Q: What chemical problem does this site pose for a binder?

A: The target is a plant protein annotated as peroxisomal-like enoyl-CoA delta isomerase 2. Its site mixes methionines and leucines with lysines and glutamates on helices, beside a glycine-rich loop, so a binder must cover greasy surface while accommodating charges and exposed backbone. Nothing here is measured in a lab: the structures are computed, and each effect is judged from a model's assessment of the interface.

Q: The target sequence is: MSCVEQEYLMSFQKLVGKLLTFHLPTIAVIRGHAVGAGCIFALAHDYRLMSSDHGHIFMNGVNLGMSLTPGIMSILRTKLPISTFQEVVLAGERYSGKGTAAAGIVQATCPGTTLMQEGMKKALEHRARRWNREIYHALKMEMFKTTLQELENGGIGYARM

The starting binder, a nanobody, is: EVQLVESGGGLVQTGGSLRLSCTASGSDVGFYNMGWYRQVPGTQYELVAGITFLDRINYEDSVKGRFTISRDNAKNTLYLQMNSLKPEDTGMYYCAGRRVFERYPSWGQGTQVTVSS

Co-folded model of the target and the binder:
Amino acid sequence: MSCVEQEYLMSFQKLVGKLLTFHLPTIAVIRGHAVGAGCIFALAHDYRLMSSDHGHIFMNGVNLGMSLTPGIMSILRTKLPISTFQEVVLAGERYSGKGTAAAGIVQATCPGTTLMQEGMKKALEHRARRWNREIYHALKMEMFKTTLQELENGGIGYARM
Amino acid sequence: EVQLVESGGGLVQTGGSLRLSCTASGSDVGFYNMGWYRQVPGTQYELVAGITFLDRINYEDSVKGRFTISRDNAKNTLYLQMNSLKPEDTGMYYCAGRRVFERYPSWGQGTQVTVSS
Repeated sequence: MSCVEQEYLMSFQKLVGKLLTFHLPTIAVIRGHAVGAGCIFALAHDYRLMSSDHGHIFMNGVNLGMSLTPGIMSILRTKLPISTFQEVVLAGERYSGKGTAAAGIVQATCPGTTLMQEGMKKALEHRARRWNREIYHALKMEMFKTTLQELENGGIGYARM
Repeated sequence: EVQLVESGGGLVQTGGSLRLSCTASGSDVGFYNMGWYRQVPGTQYELVAGITFLDRINYEDSVKGRFTISRDNAKNTLYLQMNSLKPEDTGMYYCAGRRVFERYPSWGQGTQVTVSS
């Protein structure tokens, strides 16, 4: 992997690590395809709402003969039901429409024509709960502790050596 | 490939403050898990404070509340603000960093901190 490709991957992993622990609820509104990095980016949000009419969500690594980093694998493991995790990673299964909710990848689907309205509605419902930002962040830090360590490639312990 | 150079050590009285700096060259510290280590005479190296590339911070129990680690990516520099210093804090302080996906850390040469009564 070239130096430039490593820096891109590290920058992406930093982005999704920060997103995982963002101090407010995060909602991904998926209007079309969420493939590879797009799939991981969507999964890094707390909630996902997807168009029932258009687009697929999947990982394309197995079909391209590529392995996943420990951190990216951990996101998939943590955010997907176990059976879906296997199909996404090993089979490269592509999900669309109502199948995305049935597989537990997204929380809801709706027609593309109402997708942004429904996304905004969900965002307002979460805002109305008036989350304490510090506590919300701290909870996510604990929820995703292992994933954050995998994104850091073995965590702070390597710095002690 | 990264080179780490510490500065800011010295002699200070009990209760005093020092700010250590670790300037990196050859690579961007934003891609590193970074830490400050110290060696107190007669002991092994111990982690004093660490900051991961995701900005997760960890402190050794004896320095919590007194020391603050921070990183300025624009200056490619890691800091350790040391307040309420005690004689027990005397030692050689090292900056270390390990780039994400690399196996081994790089170390600086160290800076001496001496806390007198």

How do they meet?

A: With each chain numbered sequentially, not by an antibody scheme, the binder's CDR2 lies against target K14, K18, L148 and E152. CDR1 and CDR3 meet around target M10. Each step makes replacements in the template, the best binder so far, and is compared with it.

Q: Describe the change in predicted affinity from G30Y/R56Y/R99K.

A: Predicted affinity falls, so the template stays. In CDR1, Y30 keeps the backbone hydrogen bond to target K14 and also leans against it. In CDR2, Y56 still touches target M141 and L148, but trades a salt bridge with E152 for a hydrogen bond to T21. In CDR3, K99 rests on target M10 and gives up the salt bridge with E7. Lost charge pairing is a plausible cause, though no replacement is isolated.

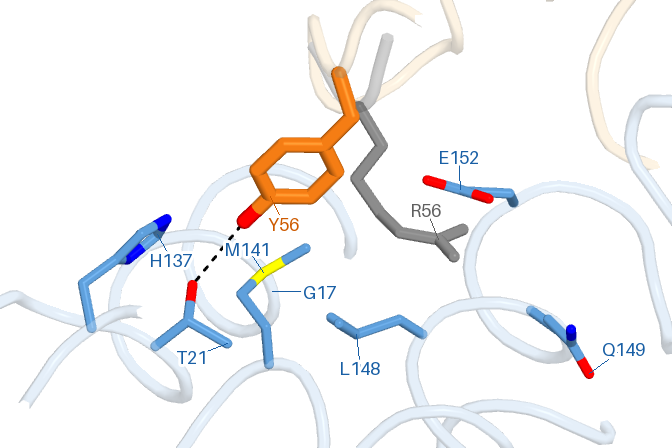
R56Y near target M141, L148 and E152, with the old side chain gray, the new one orange and target residues blue. These views use one predicted model apiece and draw its polar contacts as dashes; the text follows the consensus of the predictions, so the two can differ.

Q: How does N33F/L54F/E102S compare with the template?

A: It falls far short in the prediction and is dropped. In the template, N33 of CDR1 hydrogen-bonds to the backbone of target E152, L54 of CDR2 nestles among target K14, G17, L148, L151 and E152, and E102 of CDR3 only grazes N153. The variant cannot be placed reliably, so its contacts are unknown. A phenylalanine side chain cannot make N33's bond, but the blame could lie elsewhere.

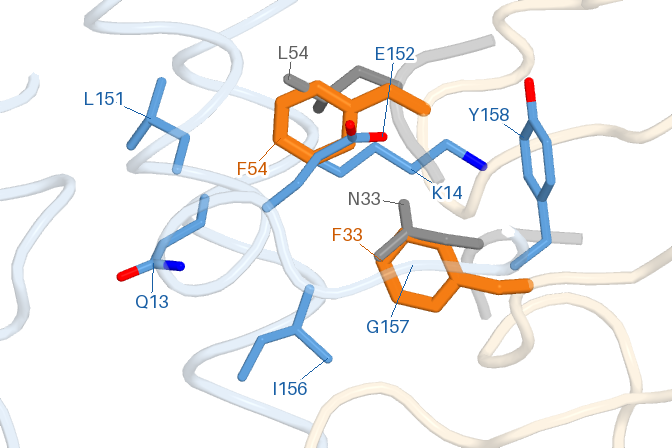
L54F and N33F with target K14, L151, E152 and I156.

Q: What is the expected binding outcome of A96S?

A: Probably unchanged binding, and A96 stays. Neither alanine nor serine at this CDR3 position keeps in contact with the target, so the added hydroxyl has no evident partner there.

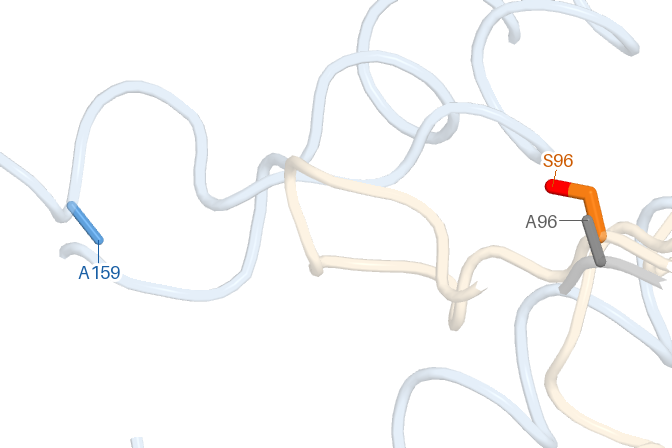
A96S near target A159.

Q: True or false: L54A/F101L would boost predicted affinity.

A: False; it drops sharply, and the pair is discarded. Alanine removes most of the leucine that sits between the target's helices. In CDR3, leucine replaces a ring that covers target L9, M10 and T69. Both reduce nonpolar surface, which may be why no dependable binding arrangement emerges, but their shares cannot be separated.

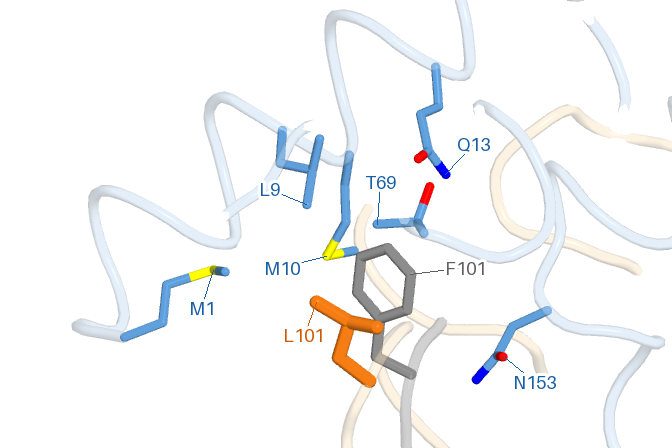
F101L with target L9, M10 and T69.

Q: By your best estimate, does E102Y strengthen, weaken or preserve binding?

A: Preserves it, by this estimate, so E102 remains. The glutamate brushes target N153, and the tyrosine merely brushes Q6 and N153. Binder N33 and L47 gain contact with target I156, without a clear benefit. Position 102 seems too peripheral for either charge or ring to matter much.

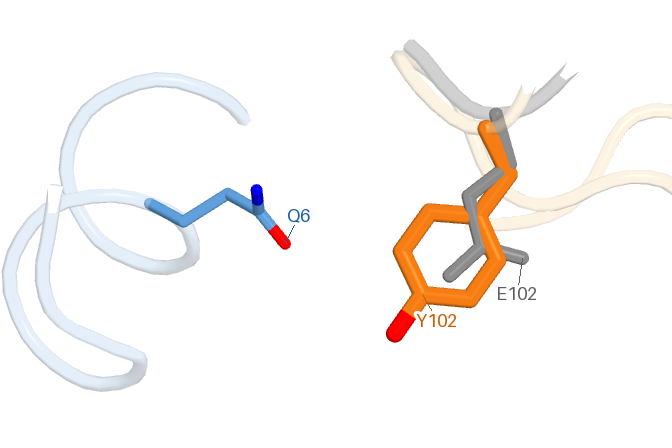
E102Y near target Q6.

Q: True or false: relative to the template, the prediction favors L54Y.

A: False; it is predicted to disfavor binding, and leucine stays. Tyrosine keeps the contacts with target K14, G17, L148, L151 and E152 and hydrogen-bonds to the backbone of Q13. However, the backbone bond to K18 disappears, binder F53 loses target Q13 and E152, and binder F31 moves off E7. The larger ring seems to fit at its neighbors' expense.

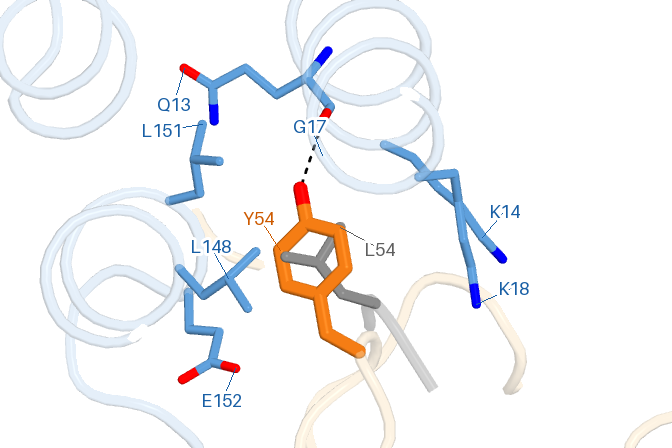
L54Y among target Q13, K14, G17, L148 and L151.

Q: What happens to predicted affinity with L54N?

A: It falls steeply, and the template stands. Asparagine is close to leucine in size but polar, and the model finds no convincing placement for this binder. An amide beside target L148 and L151 would presumably shed water without adequate partners. Taken with the tyrosine result, this suggests that position 54 needs both nonpolar character and a suitable shape.

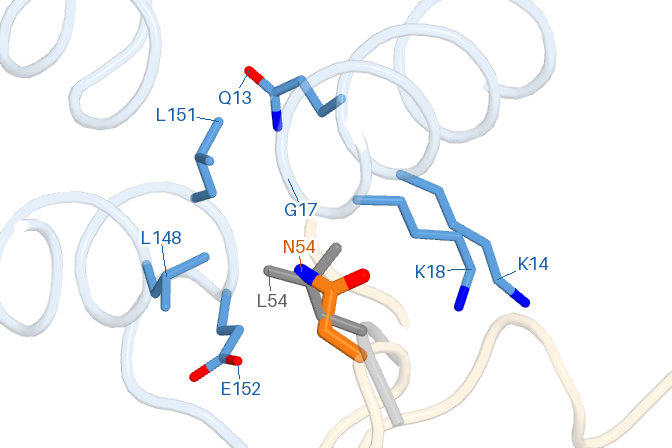
L54N among target K14, G17, L148 and L151.

Q: How does R98N compare with the template?

A: It matches the template closely in the prediction and is not adopted. R98 in CDR3 hydrogen-bonds to the backbone of target E152 and N153, whereas the shorter asparagine makes no lasting contact. Those bonds apparently add little overall, perhaps because water serves these groups about as well.

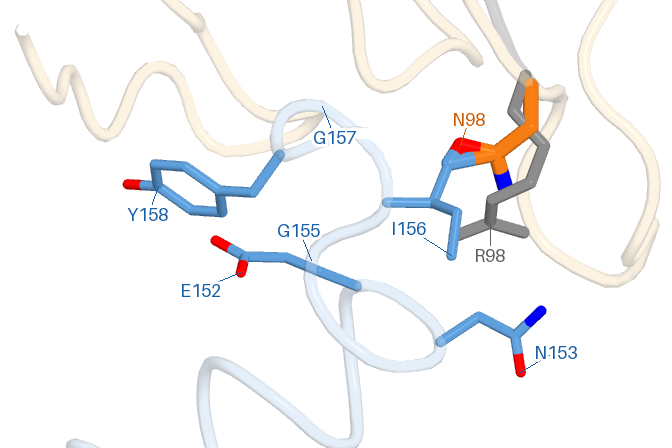
R98N beside target E152, N153 and G155.

Q: What binding outcome is expected for G50E/R98E/V100Y?

A: Probably diminished binding, so none is kept. Position 50 in CDR2 stays clear of the target, and E98 loses arginine's backbone bonds. In CDR3, Y100 keeps valine's contact with target M10, reaches N153 and G154, and hydrogen-bonds to the backbone of L151. Yet the binder shifts, with F31 leaving target E7 and F101 leaving T69. Since R98N costs little, the lost bonds alone are an unlikely explanation; the added negative charge or the bulky ring could be responsible.

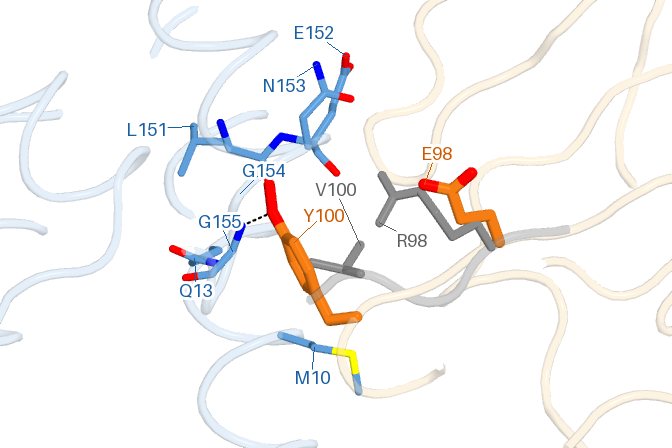
V100Y and R98E with target M10, L151, N153 and G154.

Q: True or false: T52A/F53W/P105M would raise predicted affinity.

A: False; it goes far down, and the template is retained. In CDR2, T52 hydrogen-bonds to target E152, and F53 lies among M10, Q13, K14 and E152. P105 in CDR3 touches target M161. No trustworthy complex is predicted for the variant. Removing the hydroxyl or crowding in a tryptophan could each disturb CDR2, and a role for the methionine cannot be excluded.

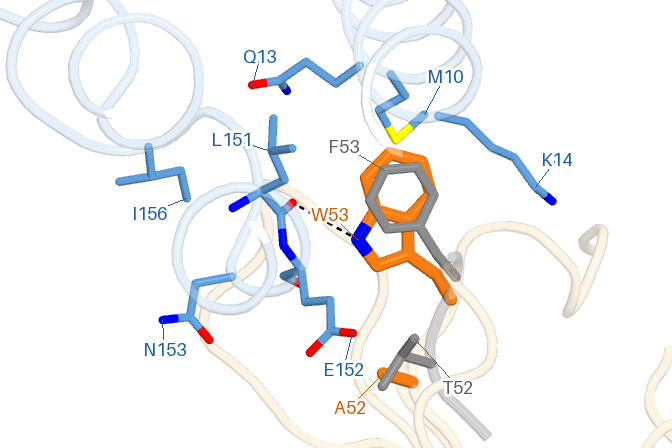
F53W and T52A with target M10, Q13, K14 and E152.

Q: Do you estimate that G30N strengthens, weakens or preserves binding?

A: Strengthens, by this estimate, and it enters the template. Glycine can offer only its backbone to target K14. Asparagine keeps that hydrogen bond and adds one through its side chain, whose amide oxygen suits a lysine's ammonium group. That is the likely source of the gain.

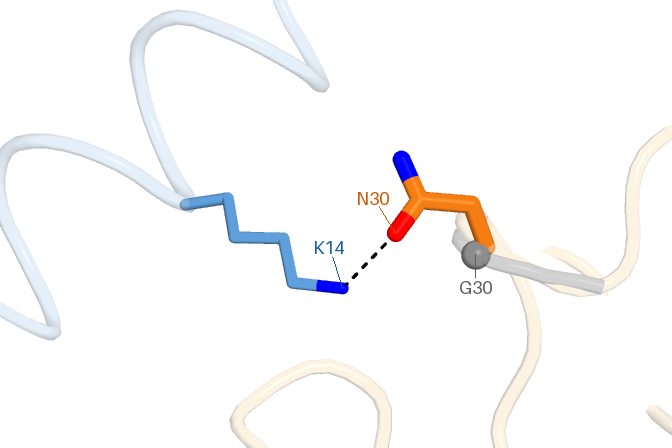
G30N beside target K14.

Q: True or false: the prediction favors T52W/L54V/R56S over this new template.

A: False; it is expected to disfavor binding strongly, and is set aside. These CDR2 replacements remove T52's hydroxyl and R56's charge, both partners of target E152, and shorten the side chain reaching toward target L148 and L151. The model cannot settle on a placement, so there are no new contacts to examine and no way to single out a cause.

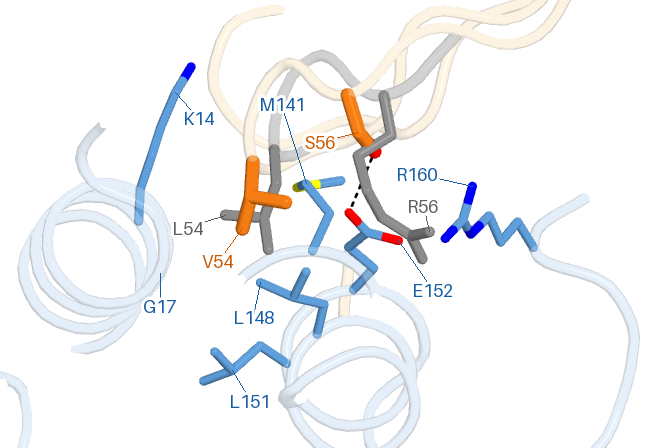
L54V and R56S with target M141, L148, L151 and E152.

Q: Describe the effect of F31I/G50S on predicted affinity.

A: It holds steady, and the template is unchanged. In CDR1, isoleucine keeps phenylalanine's contact with target M10 but not with E7, while S50 only skims target I156. Small gains and losses occur elsewhere: binder F53 reaches target L151, for example, and L54 leaves G17. A ring at 31 appears dispensable in this combination.

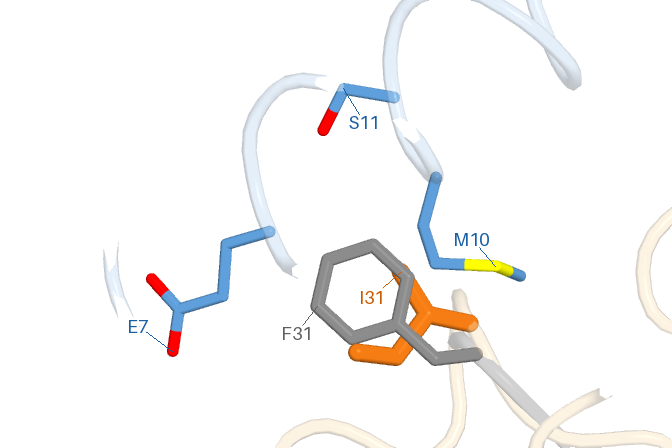
F31I with target E7, M10 and S11.

Q: How does R99G measure up against the template?

A: It comes out about level in the prediction, and R99 stays. In this template the arginine hydrogen-bonds to target Q6 and rests on M10, and glycine does neither. Other contacts rearrange, including a new bond from binder Y37 to the backbone of target I156. Either these compensate or the arginine contributes little.

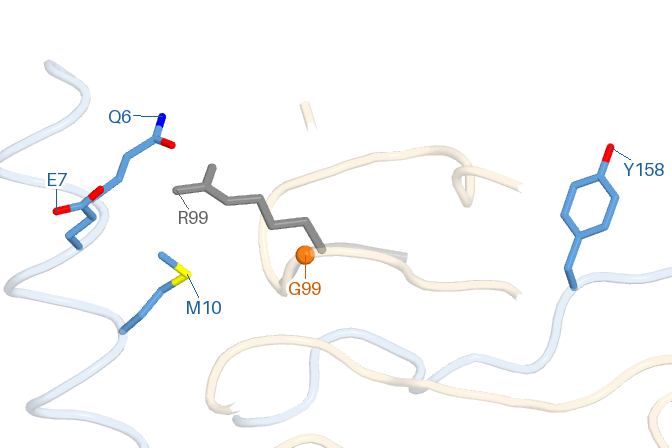
R99G near target Q6, E7 and M10.

Q: What is the expected outcome of V100L/P105L?

A: Probably improved binding, and both are carried forward. L100 keeps valine's contact with target M10 and extends to E152 and N153. L105 exchanges proline's contact with target M161 for I156 and A159. The leucines plausibly cover more nonpolar surface at separate points along CDR3, although neither can be credited alone.

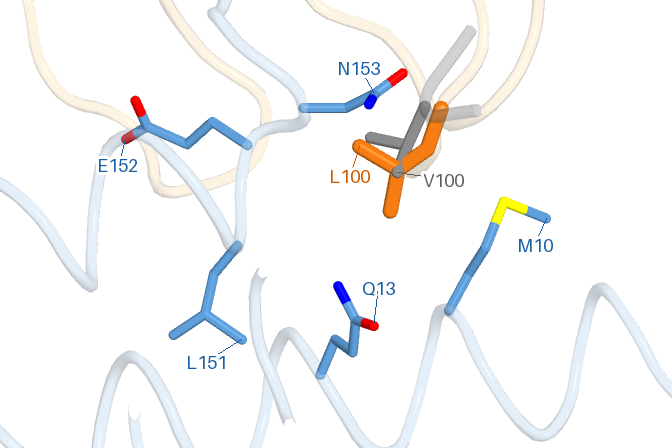
V100L with target M10, E152 and N153.

Q: True or false: F31K would increase predicted affinity.

A: False; it goes down, so F31 remains. Lysine forms a salt bridge with target E7 and still touches M10, but binder N30 loses its side-chain bond to target K14. An exposed salt bridge may not repay the loss of that bond and of the ring's nonpolar surface. Isoleucine's earlier showing fits a preference for something greasy here.

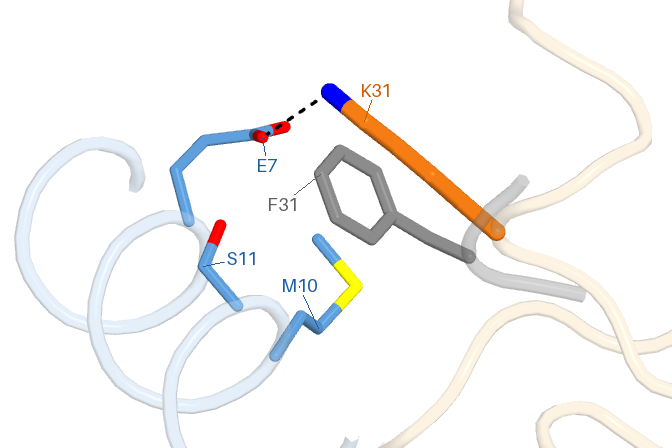
F31K with target E7, M10 and S11.

Q: Would you estimate that V29I/F101Y/Y104R strengthens, weakens or preserves binding?

A: Strengthens, by this estimate, and all join the template. Y101 gives up phenylalanine's contacts with target L9, M10 and T69, but hydrogen-bonds to Q13 and lies against N153, keeping its backbone bond there. I29 in CDR1, like the valine, has no stable target contact, and R104 in CDR3 just grazes target M161, where tyrosine had no steady partner. The new bond to Q13 is the most visible explanation, but indirect help from the other replacements is possible.

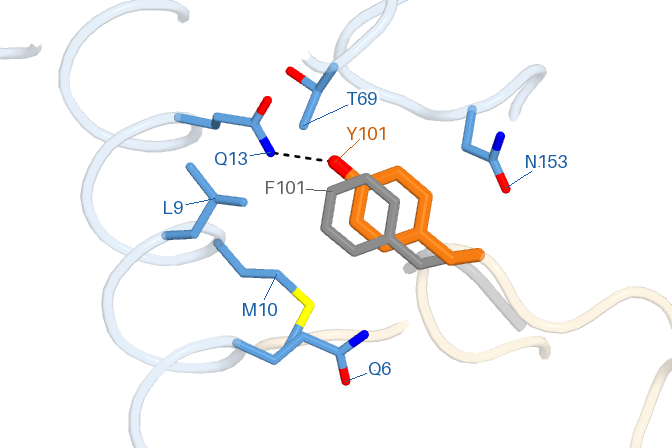
F101Y with target L9, M10, Q13 and N153.

Q: True or false: relative to that template, M34I/L100M is predicted to favor binding.

A: False; it is predicted to disfavor binding heavily, and is rejected. M34 in CDR1 has a faint contact with target I156 that isoleucine lacks. M100 keeps target M10 but trades E152 and N153 for G155. The binder shifts, and its N33 slips off target G155 and I156. Flexible methionine may brace the site less well than leucine, or I34 may alter the support beneath CDR1.

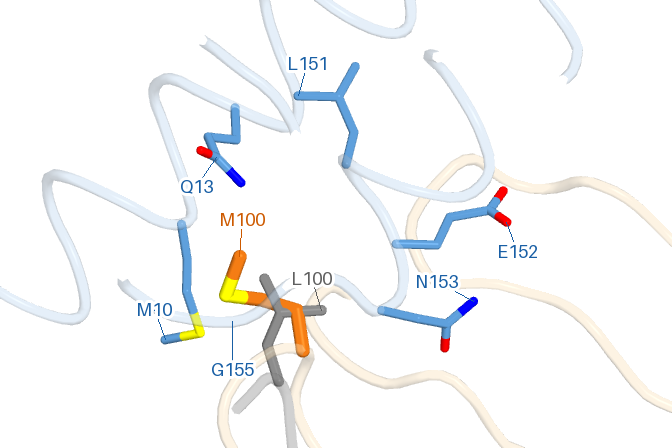
L100M with target M10, E152, N153 and G155.

Q: Which design is best overall?

A: The one carrying V29I/G30N/V100L/F101Y/Y104R/P105L. It is predicted to bind far better than the start, with a confidently modelled interface. Its sequence is: EVQLVESGGGLVQTGGSLRLSCTASGSDINFYNMGWYRQVPGTQYELVAGITFLDRINYEDSVKGRFTISRDNAKNTLYLQMNSLKPEDTGMYYCAGRRLYERRLSWGQGTQVTVSS

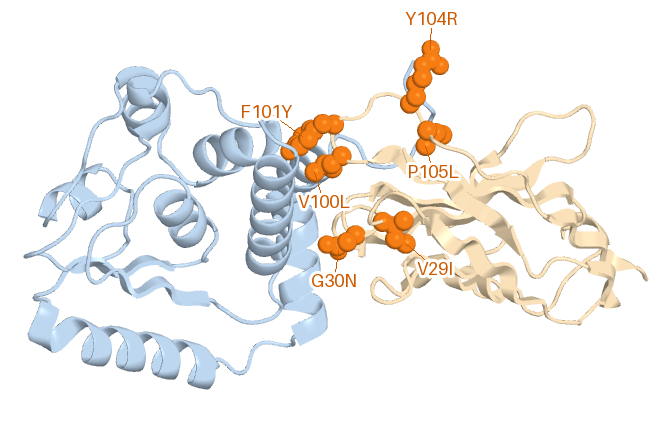
The final complex, with the target pale blue, the binder pale orange and side chains that differ from the start as orange spheres.

Q: What does this target want from a binder?

A: The predictions favor an intact CDR2, most clearly leucine at 54 against target L148 and L151. Around it, F53 covers target M10 and K14, D55 pairs with K18, and T52 and R56 engage E152, though none of these is changed on its own. They also favor asparagine at 30 to bond with target K14, and a nonpolar residue at 31 over M10. In CDR3, the favored combinations have leucines at 100 and 105, and a tyrosine at 101 that bonds with target Q13.

Binder positions 96, 98, 99 and 102 tolerate the single replacements tried. The predictions argue against a polar amide or a bulky ring at 54, lysine at 31, and reworking several CDR2 contacts at once. They also caution against accepting a new hydrogen bond or salt bridge that costs the neighboring residues their contacts.